Engineer: The surface this antibody Fv covers is mostly helical, with hydrophobic side chains lying among charged ones. It belongs to a phage tail assembly protein from Gammaproteobacteria.

The target sequence is: MSDNIIKLEFPVEYQGITYTELQMRRPKVRDLLAIERKQKEAERKRQPVGDGELATETYANLCEVSPAVIEDMDAADFKKLDETYEGFLS

The starting design is: VH: QVQLVQSGAEVKKPGASVKVSCKGSGYTFLYHPMHWVRQAPGQRLEWIGEISPLSGDTKYNQKFKGRVTLTVDISASTAYMELSSLRSEDTAVYYCARQSNAFIFGRRRLIWGQGTLVTVSS VL: DVVMTQSPLSLPVTPGEPASISCRSSQSVLDSDGYTYLNWYLQKPGQSPQLLIYGASNRASGVPDRFSGSGSGTDFTLKISRVEAEDVGVYYCMQSLDYPLTFGQGTKVEIK

Modelled complex:
Amino acid sequence: MSDNIIKLEFPVEYQGITYTELQMRRPKVRDLLAIERKQKEAERKRQPVGDGELATETYANLCEVSPAVIEDMDAADFKKLDETYEGFLS
Amino acid sequence: QVQLVQSGAEVKKPGASVKVSCKGSGYTFLYHPMHWVRQAPGQRLEWIGEISPLSGDTKYNQKFKGRVTLTVDISASTAYMELSSLRSEDTAVYYCARQSNAFIFGRRRLIWGQGTLVTVSS
Amino acid sequence: DVVMTQSPLSLPVTPGEPASISCRSSQSVLDSDGYTYLNWYLQKPGQSPQLLIYGASNRASGVPDRFSGSGSGTDFTLKISRVEAEDVGVYYCMQSLDYPLTFGQGTKVEIK
Repeated sequence: MSDNIIKLEFPVEYQGITYTELQMRRPKVRDLLAIERKQKEAERKRQPVGDGELATETYANLCEVSPAVIEDMDAADFKKLDETYEGFLS
Repeated sequence: QVQLVQSGAEVKKPGASVKVSCKGSGYTFLYHPMHWVRQAPGQRLEWIGEISPLSGDTKYNQKFKGRVTLTVDISASTAYMELSSLRSEDTAVYYCARQSNAFIFGRRRLIWGQGTLVTVSS
Repeated sequence: DVVMTQSPLSLPVTPGEPASISCRSSQSVLDSDGYTYLNWYLQKPGQSPQLLIYGASNRASGVPDRFSGSGSGTDFTLKISRVEAEDVGVYYCMQSLDYPLTFGQGTKVEIK
């Protein structure tokens, strides 16, 4: 439980809500496949999608927040999302 | 502890093929793309390609396209690289390298196997 | 292909002295997400490469703090504040933004 809670050093305000923490659910195989499909589609269109954009969409889904919340995070707090996600897949 | 154990050294004649194996342990094989990189004597490291065990998708360095095939056997947690139509300049140490998870910061942080020497000589 | 150019290619050092290695990419490896797709690897004699630095400046787990990375866009530097005997080997920069993944020529660090 505490392993999936990310406390934000720099809270995010979005649409009247202040986010001081996020809770990330464990990814399922379908979440991982969705990432790969987006990468394939970007390559096919020759319109690269950056890892940050893919991560933002995925973390918004796993944390059940708007992508705008993720996009407004401090980079140091965003790194905590990466670490939590990596821990789930180890 | 992540470990990648590669098959033993190979000696081949020009025109032959070689298939190098790479068995992964200490991690969930399905979730981590596998890269292949080679190093000819005195040369820089050269990326050959990658394969996703999850989807089976591959990407190849165009230099090797048509001569290299990457595959996986998920049940054996093993990746394979086959290089055909061997030439003397293909003499190199071939490494498998496990990628970090799909899109975390610093993806393609690589953890390398011990290497497999492939010697191509007449 | 993104060309990675290291200098110097050979770097003899006296133990305890600093060392500095330059890596230049032919294109920016900084993505719009703010991340710099530049890694440094050390290949010690008789071993496979080991990750030292990722994202231009982040030390990998277990890497001593005498190693530091810096730079932006196309110009990168790896520094060793005090070289130790165990630091000998070939240092490679690698870019991972564009396919194919490409490496610098390597910088051989050795004790003189």

How do they meet?

Analyst: The structures and outcomes are all model predictions, so experiments might show something different. Numbering runs sequentially along each chain, without an antibody scheme. Binder residues are marked heavy or light, and all others belong to the target.

Heavy Phe103, in the third heavy loop, sits among target Ile35, Ala55, Thr58, Tyr59 and Tyr85. The first heavy loop meets Leu32 and Leu89, the second follows the helix bearing Glu36 and Lys40, and the first light loop reaches Gly52.

Engineer: The first trial combines heavy Leu54Trp, Phe103Glu and Arg107Val. The leucine touches target Leu32 and Leu33, the phenylalanine fills that central pocket, and the arginine forms a salt bridge with Asp51. How would you categorise it?

Analyst: Strongly affinity-reducing in the prediction, so the start remains the working design. No reliable pose emerges. Burying a charge in place of the phenylalanine is a plausible cause, though the swaps cannot be separated.

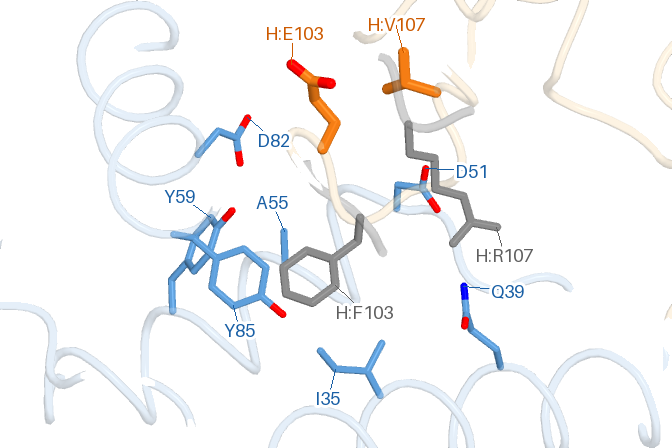
Heavy Phe103Glu and Arg107Val are overlaid on the earlier pose near target Ile35, Asp51, Tyr59 and Tyr85, with old side chains gray, new ones orange and target residues blue. Each close-up shows one of several predicted models, with close polar atoms joined by dashes; a bond that most other predictions lack is treated as absent in the text.

Engineer: Next come heavy Asp57Asn and Asn101Asp with light Tyr37His. The aspartate pairs with Lys40 beside the like-charged Glu36, the asparagine rests on Leu89, and the tyrosine grazes Asp51. What happens to the strength of the complex?

Analyst: Nothing notable is predicted, and none is kept. The pose shifts: heavy Asn57 hydrogen-bonds to Glu36, heavy Asp101 only brushes Glu86, and light His37 still grazes Asp51. Relieved repulsion may offset the lost salt bridge.

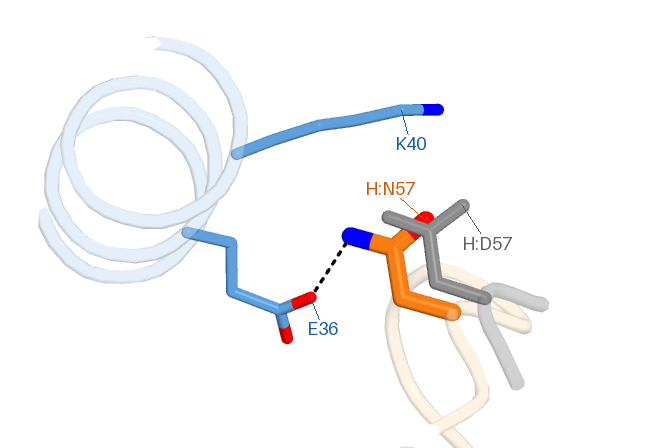
Heavy Asp57Asn is shown with target Glu36 and Lys40.

Engineer: What is your verdict on heavy Pro33Phe, in the first loop? The proline has no steady target contact.

Analyst: Very favourable; predicted binding rises greatly, and this becomes the working design. The ring lies against Glu36, probably filling vacant space. Heavy His32 gains a hydrogen bond to the Leu89 backbone, and heavy Ile104 gains contact with Asp51 and a backbone bond to Asp82, although heavy Lys59 loses its packing against Glu43.

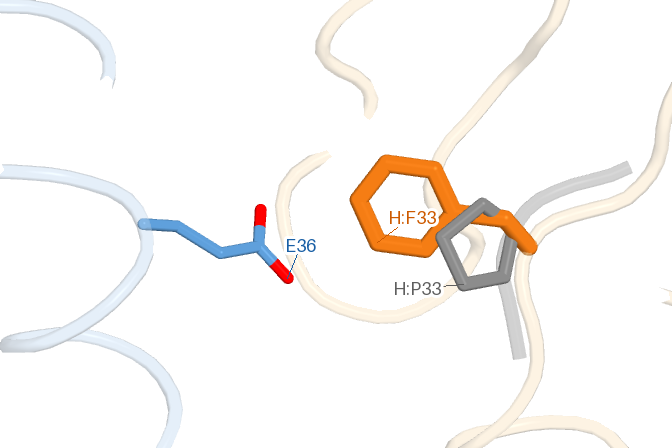
Heavy Pro33Phe is shown with target Glu36.

Engineer: How would you class heavy Leu54His and Phe105Lys with light Asp33Asn? The leucine covers Leu32 and Leu33, the phenylalanine meets Phe78, Lys79 and Asp82, and the aspartate sits near Asp51.

Analyst: As sharply affinity-reducing, by prediction, so they are dropped. There is no dependable pose to read, but making two hydrophobic contacts polar may be the cost.

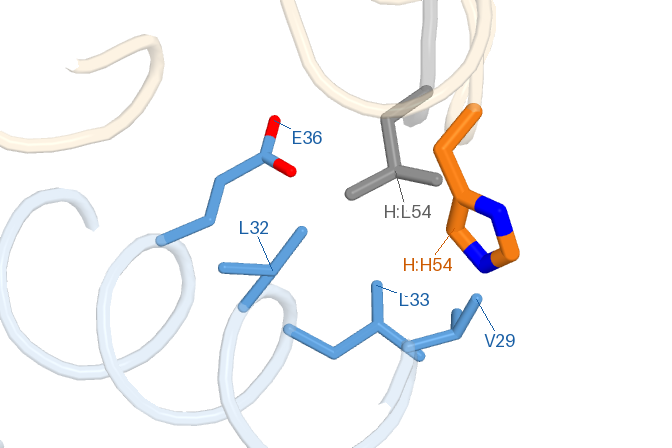
Heavy Leu54His appears with target Val29, Leu32, Leu33 and Glu36.

Engineer: Light Asp33Ser alone removes that negative charge near Asp51. What does it do to the complex?

Analyst: Its computed strength hardly moves, and the aspartate stays. The serine skims Gly52, while heavy Arg107 gains packing against Asp51. The like charges apparently cost little here.

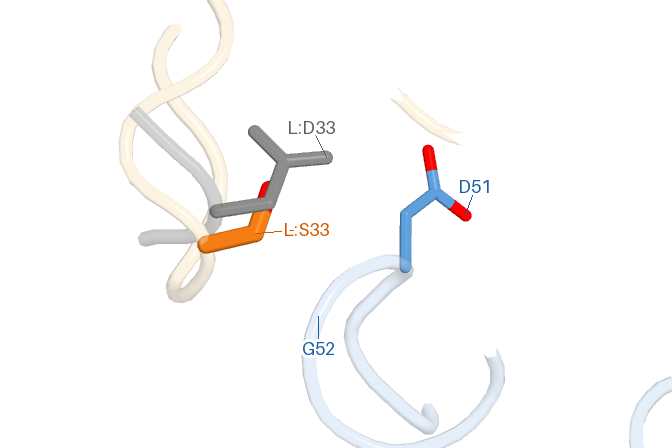
Light Asp33Ser appears with target Asp51 and Gly52.

Engineer: Take heavy Ile104Arg and Phe105Gln with light Tyr37His. The isoleucine touches Asp51, Ala55 and Asp82, the phenylalanine touches Phe78, Lys79 and Asp82, and both backbones bond to Asp82. The tyrosine grazes Asp51. Your verdict?

Analyst: Unfavourable; modelled binding falls steeply, and nothing carries forward. The arginine lies against Gly52 and Phe78, the glutamine finds no steady partner, and both backbone bonds disappear. The histidine still grazes Asp51, so I suspect the polar replacements at the heavy loop's tip.

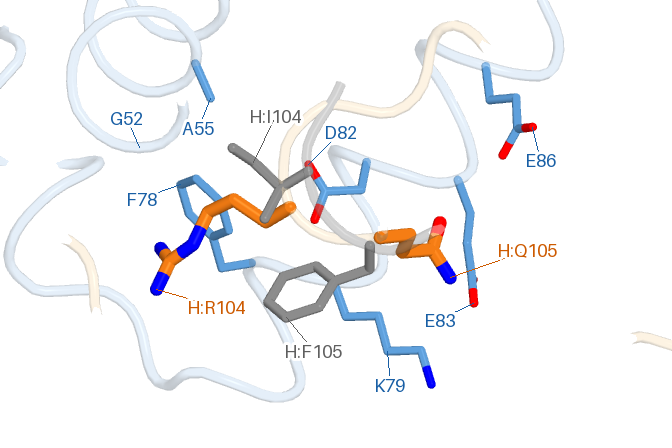
Heavy Ile104Arg and Phe105Gln are drawn with target Gly52, Phe78, Lys79 and Asp82.

Engineer: Which category fits heavy Tyr31Lys, Asp57Glu and Ser100Thr? The tyrosine spans Leu32 and Leu89, the aspartate pairs with Lys40, and the serine just reaches Glu86.

Analyst: Affinity-reducing, by a large predicted margin, so the working design stands. The lysine keeps only Leu89, the glutamate preserves the salt bridge, and the threonine brushes Glu86. Heavy Asn101 loses a hydrogen bond to the Leu89 backbone. That and the missing ring could both contribute.

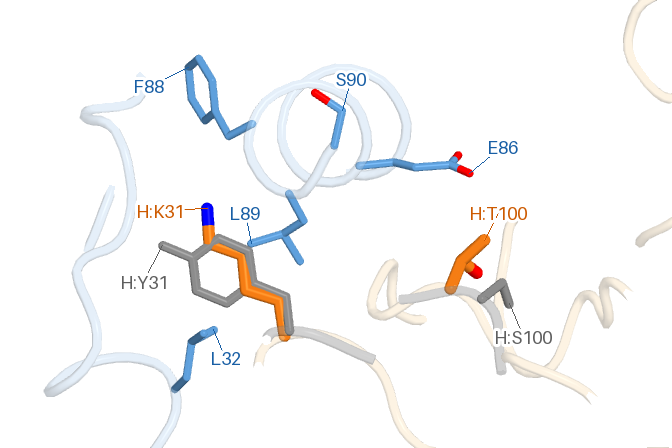
Heavy Tyr31Lys and Ser100Thr are drawn with target Leu32, Glu86 and Leu89.

Engineer: Now heavy His32Ile, Asp57Ala and Arg109Tyr. The histidine bonds to the Leu89 backbone, while the aspartate and arginine form salt bridges with Lys40 and Glu86 respectively. How does the complex respond?

Analyst: It is predicted to weaken greatly, and the swaps are discarded. The isoleucine and tyrosine hold no steady contact, and the alanine scarcely reaches Glu36. The pose shifts, and heavy Thr28 and Asn101 lose their bonds to the target's end. Probably too many polar anchors go at once.

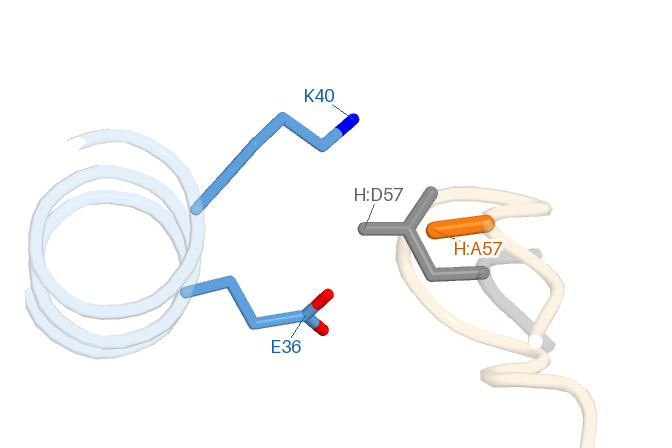
Heavy Asp57Ala is shown beside target Glu36 and Lys40.

Engineer: How do you judge heavy Ile104Leu alone? The isoleucine contacts Asp51, Ala55 and Asp82, with a backbone bond to the last.

Analyst: Unfavourable; expected binding goes down, so this variant is set aside. The leucine contacts Asp51, Gly52 and Phe78 and loses the Asp82 bond. With these neighbours, moving the side chain's branch seems to seat the loop less well.

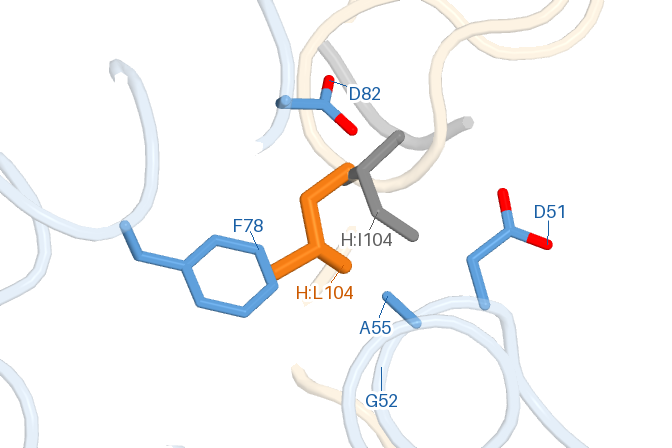
Heavy Ile104Leu is shown among target Asp51, Gly52, Ala55, Phe78 and Asp82.

Engineer: And how would you categorise heavy Ser100Thr alone, where the serine only brushes Glu86?

Analyst: Affinity-reducing in the model, so serine stays. Threonine presses against Glu86, but heavy Asn101 again loses its bond to the Leu89 backbone. The added methyl may nudge that neighbour out of position.

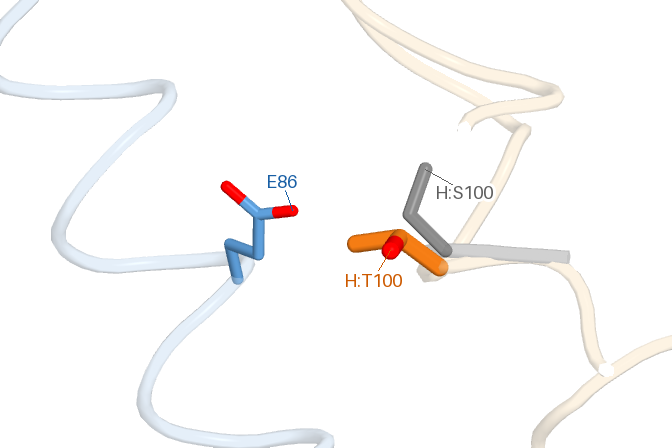
Heavy Ser100Thr appears beside target Glu86.

Engineer: The next trial joins heavy Leu30Glu, Ala102Ser and Ile104Leu. The old leucine has no steady contact, the alanine rests on Glu86, and the isoleucine meets Asp51, Ala55 and Asp82. What does this do to the complex?

Analyst: It strengthens it, by prediction, and all three enter the working design. The glutamate makes no steady contact, the serine hydrogen-bonds to Asp82, and heavy Leu104 now covers Phe78, Lys79 and Asp82. Heavy Phe103 gains a backbone bond to Asp82 as heavy Phe105 loses one. Heavy Leu54 reaches Val29, while heavy Asn101 gives up its Leu89 bond.

Since heavy Ile104Leu is unfavourable alone, context matters. The serine may reseat the loop in a way that suits leucine, but no trial isolates it.

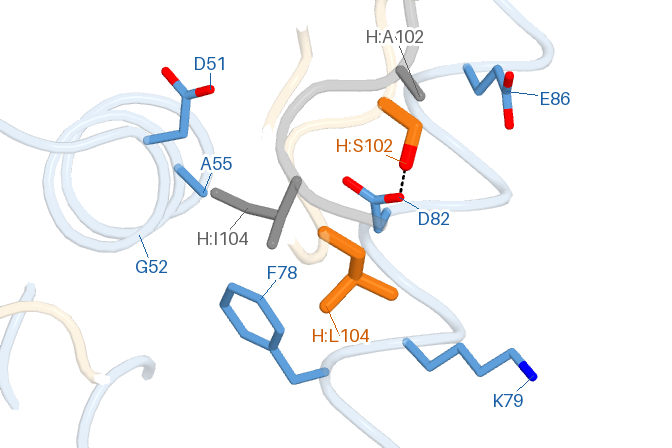
Heavy Ile104Leu and Ala102Ser appear with target Phe78, Lys79, Asp82 and Glu86.

Engineer: What verdict goes to heavy Tyr31Pro, Phe33Leu and Arg107Trp? The tyrosine covers Leu32 and Leu89, the phenylalanine covers Glu36, and the arginine holds Gln39 and Asp51.

Analyst: Very unfavourable; predicted binding drops a long way, and none is adopted. The pose is too uncertain to interpret, though two contacting rings are removed and tryptophan cannot replace a salt bridge.

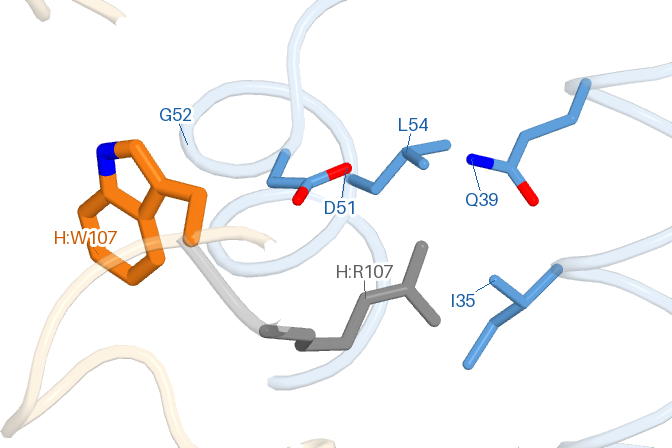
Heavy Arg107Trp is drawn with target Ile35, Gln39 and Asp51.

Engineer: Categorise heavy Ser52His and Asn101Tyr with light Tyr37Asn. The serine bonds to Glu36, the asparagine rests on Leu89, and the tyrosine now bonds to the Asp51 backbone.

Analyst: Severely affinity-reducing as computed, leaving the working design unchanged. No trustworthy pose results. Two larger rings may crowd places suited to smaller residues, but that is conjecture.

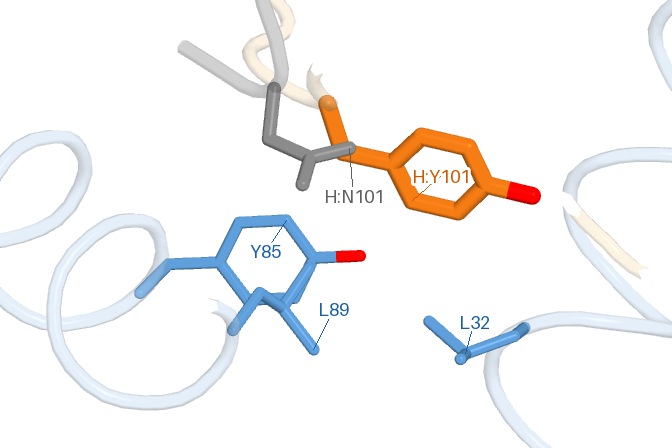
Heavy Asn101Tyr is drawn with target Leu32, Tyr85 and Leu89.

Engineer: Heavy Asn101Ile changes just that residue against Leu89. What happens to the complex's strength?

Analyst: The model has it much weaker, so asparagine remains. Isoleucine still meets Leu89, but heavy Thr28 loses its Ser90 bond, heavy Leu104 leaves Phe78, and heavy Arg107 loses its Asp51 salt bridge. Such scattered losses suggest that the branched side chain disturbs how the loop sits.

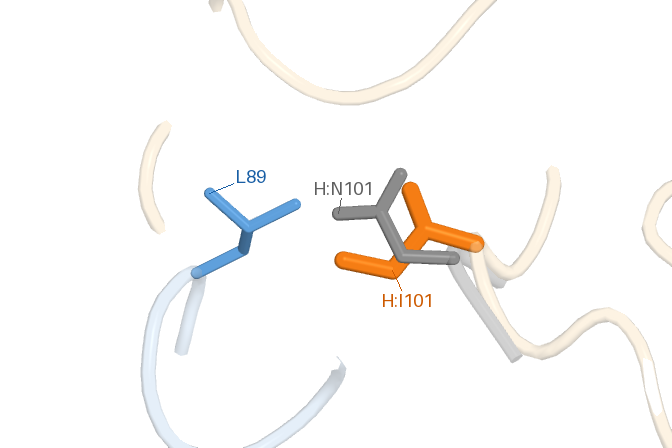
Heavy Asn101Ile is shown with target Leu89.

Engineer: How do you judge heavy Thr28Asn, His32Ile and Asp57Asn? The threonine bonds to the Ser90 backbone, the histidine now only grazes Leu89, and the aspartate pairs with Lys40 near Glu36.

Analyst: Neutral; predicted binding is about flat, and they are not kept. Heavy Asn28 bonds to the backbones of Leu89 and Ser90, the isoleucine has no steady contact, and heavy Asn57 bonds to Glu36. The polar exchanges seem roughly to balance.

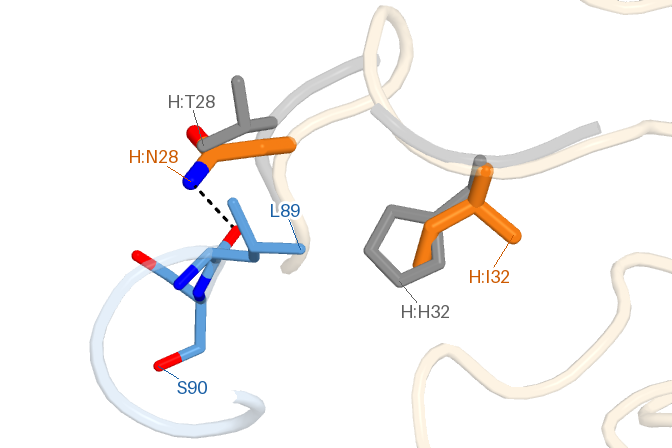
Heavy Thr28Asn and His32Ile are shown with target Leu89 and Ser90.

Engineer: How would you class heavy Leu54Ile and Ser55Thr with light Tyr35Phe? The leucine covers Val29, Leu32 and Leu33, the serine bonds to Glu36, and the tyrosine lies over Asp51 and Gly52.

Analyst: Strongly affinity-reducing in the prediction, so all are dropped. The isoleucine loses Val29, while the other contacts persist. That small difference does not readily explain so large a fall.

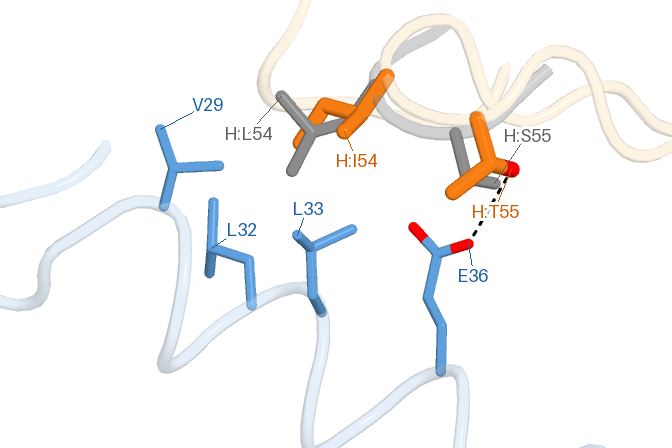
Heavy Leu54Ile and Ser55Thr appear with target Val29, Leu32, Leu33 and Glu36.

Engineer: Heavy Ser52Lys replaces the other serine bonded to Glu36. What does it do to the complex?

Analyst: It is expected to weaken it greatly, and serine stays. Lysine leans on Glu36 without a hydrogen bond or salt bridge. Despite new polar contacts elsewhere, packing is lost at target Leu33, Lys79 and Leu89. The long side chain probably lacks room to use its charge.

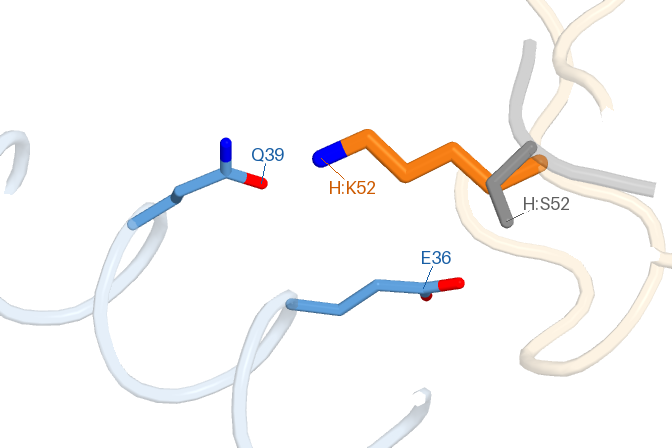
Heavy Ser52Lys appears with target Glu36 and Gln39.

Engineer: And your verdict on heavy Leu104His? The leucine covers Phe78, Lys79 and Asp82.

Analyst: Unfavourable; computed binding falls sharply, so leucine is retained. Histidine keeps only Phe78. Heavy Ser102 and Phe103 lose their bonds to Asp82, and heavy Arg107 loses Gln39. A flat, polar ring seems unable to support the loop as an aliphatic side chain does.

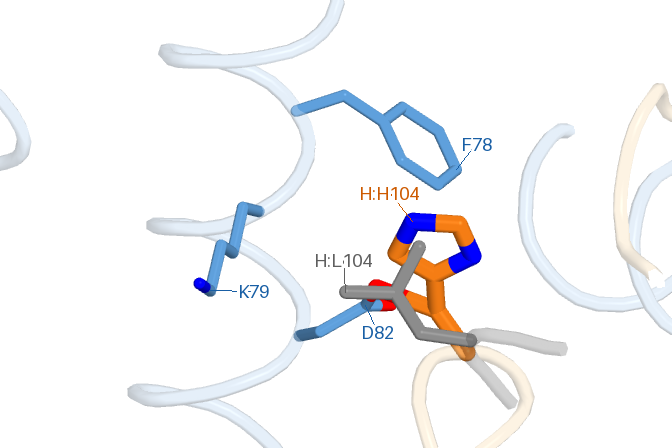
Heavy Leu104His is drawn with target Phe78, Lys79 and Asp82.

Engineer: Which design is best overall?

Analyst: The one carrying heavy Leu30Glu, Pro33Phe, Ala102Ser and Ile104Leu. It is predicted to bind far better than the start, and its interface is modelled with confidence.

Its sequence is: VH: QVQLVQSGAEVKKPGASVKVSCKGSGYTFEYHFMHWVRQAPGQRLEWIGEISPLSGDTKYNQKFKGRVTLTVDISASTAYMELSSLRSEDTAVYYCARQSNSFLFGRRRLIWGQGTLVTVSS VL: DVVMTQSPLSLPVTPGEPASISCRSSQSVLDSDGYTYLNWYLQKPGQSPQLLIYGASNRASGVPDRFSGSGSGTDFTLKISRVEAEDVGVYYCMQSLDYPLTFGQGTKVEIK

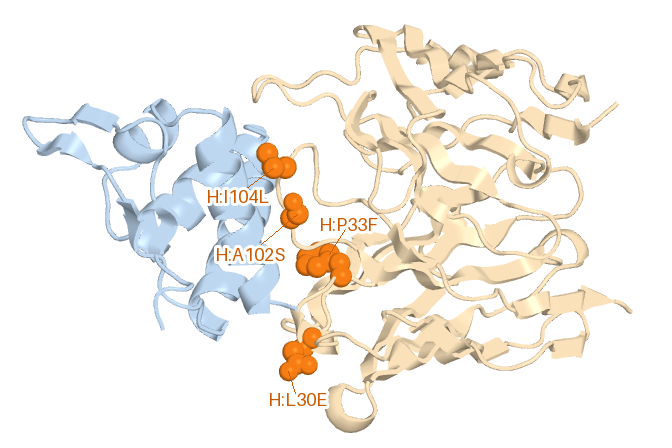
The whole final complex shows the target in pale blue and the binder in pale orange, with side chains that differ from the start as orange spheres.

Engineer: So what does this target want from a binder?

Analyst: The predictions favour a hydrophobic centre bordered by well-placed polar groups. Heavy Phe103 fills the pocket around target Ile35, Tyr59 and Tyr85, heavy Tyr31 spans Leu32 and Leu89, and heavy Leu54 covers Val29, Leu32 and Leu33. Heavy Arg107 pairs with Asp51, which light Asp33, Tyr35 and Tyr37 also contact. Support for those heavy positions comes from contacts and combined swaps, so their individual weights are uncertain.

Single swaps speak more directly. Around target Glu36, the predictions favour an aromatic ring at heavy 33 and a small hydrogen-bonding side chain at heavy 52. In the third heavy loop, they favour serine at 100, asparagine at 101 and an aliphatic residue at 104. Leucine there is favoured only in the combination that includes heavy Ser102, which bonds to Asp82.

Light 33 tolerates serine, and heavy 28, 32 and 57 show some latitude in combination. The predictions argue against putting charge into the hydrophobic contacts, removing several polar anchors together, or adding bulk at heavy 52, 100 and 101, even when the new side chain looks like a chemical match for its target neighbour.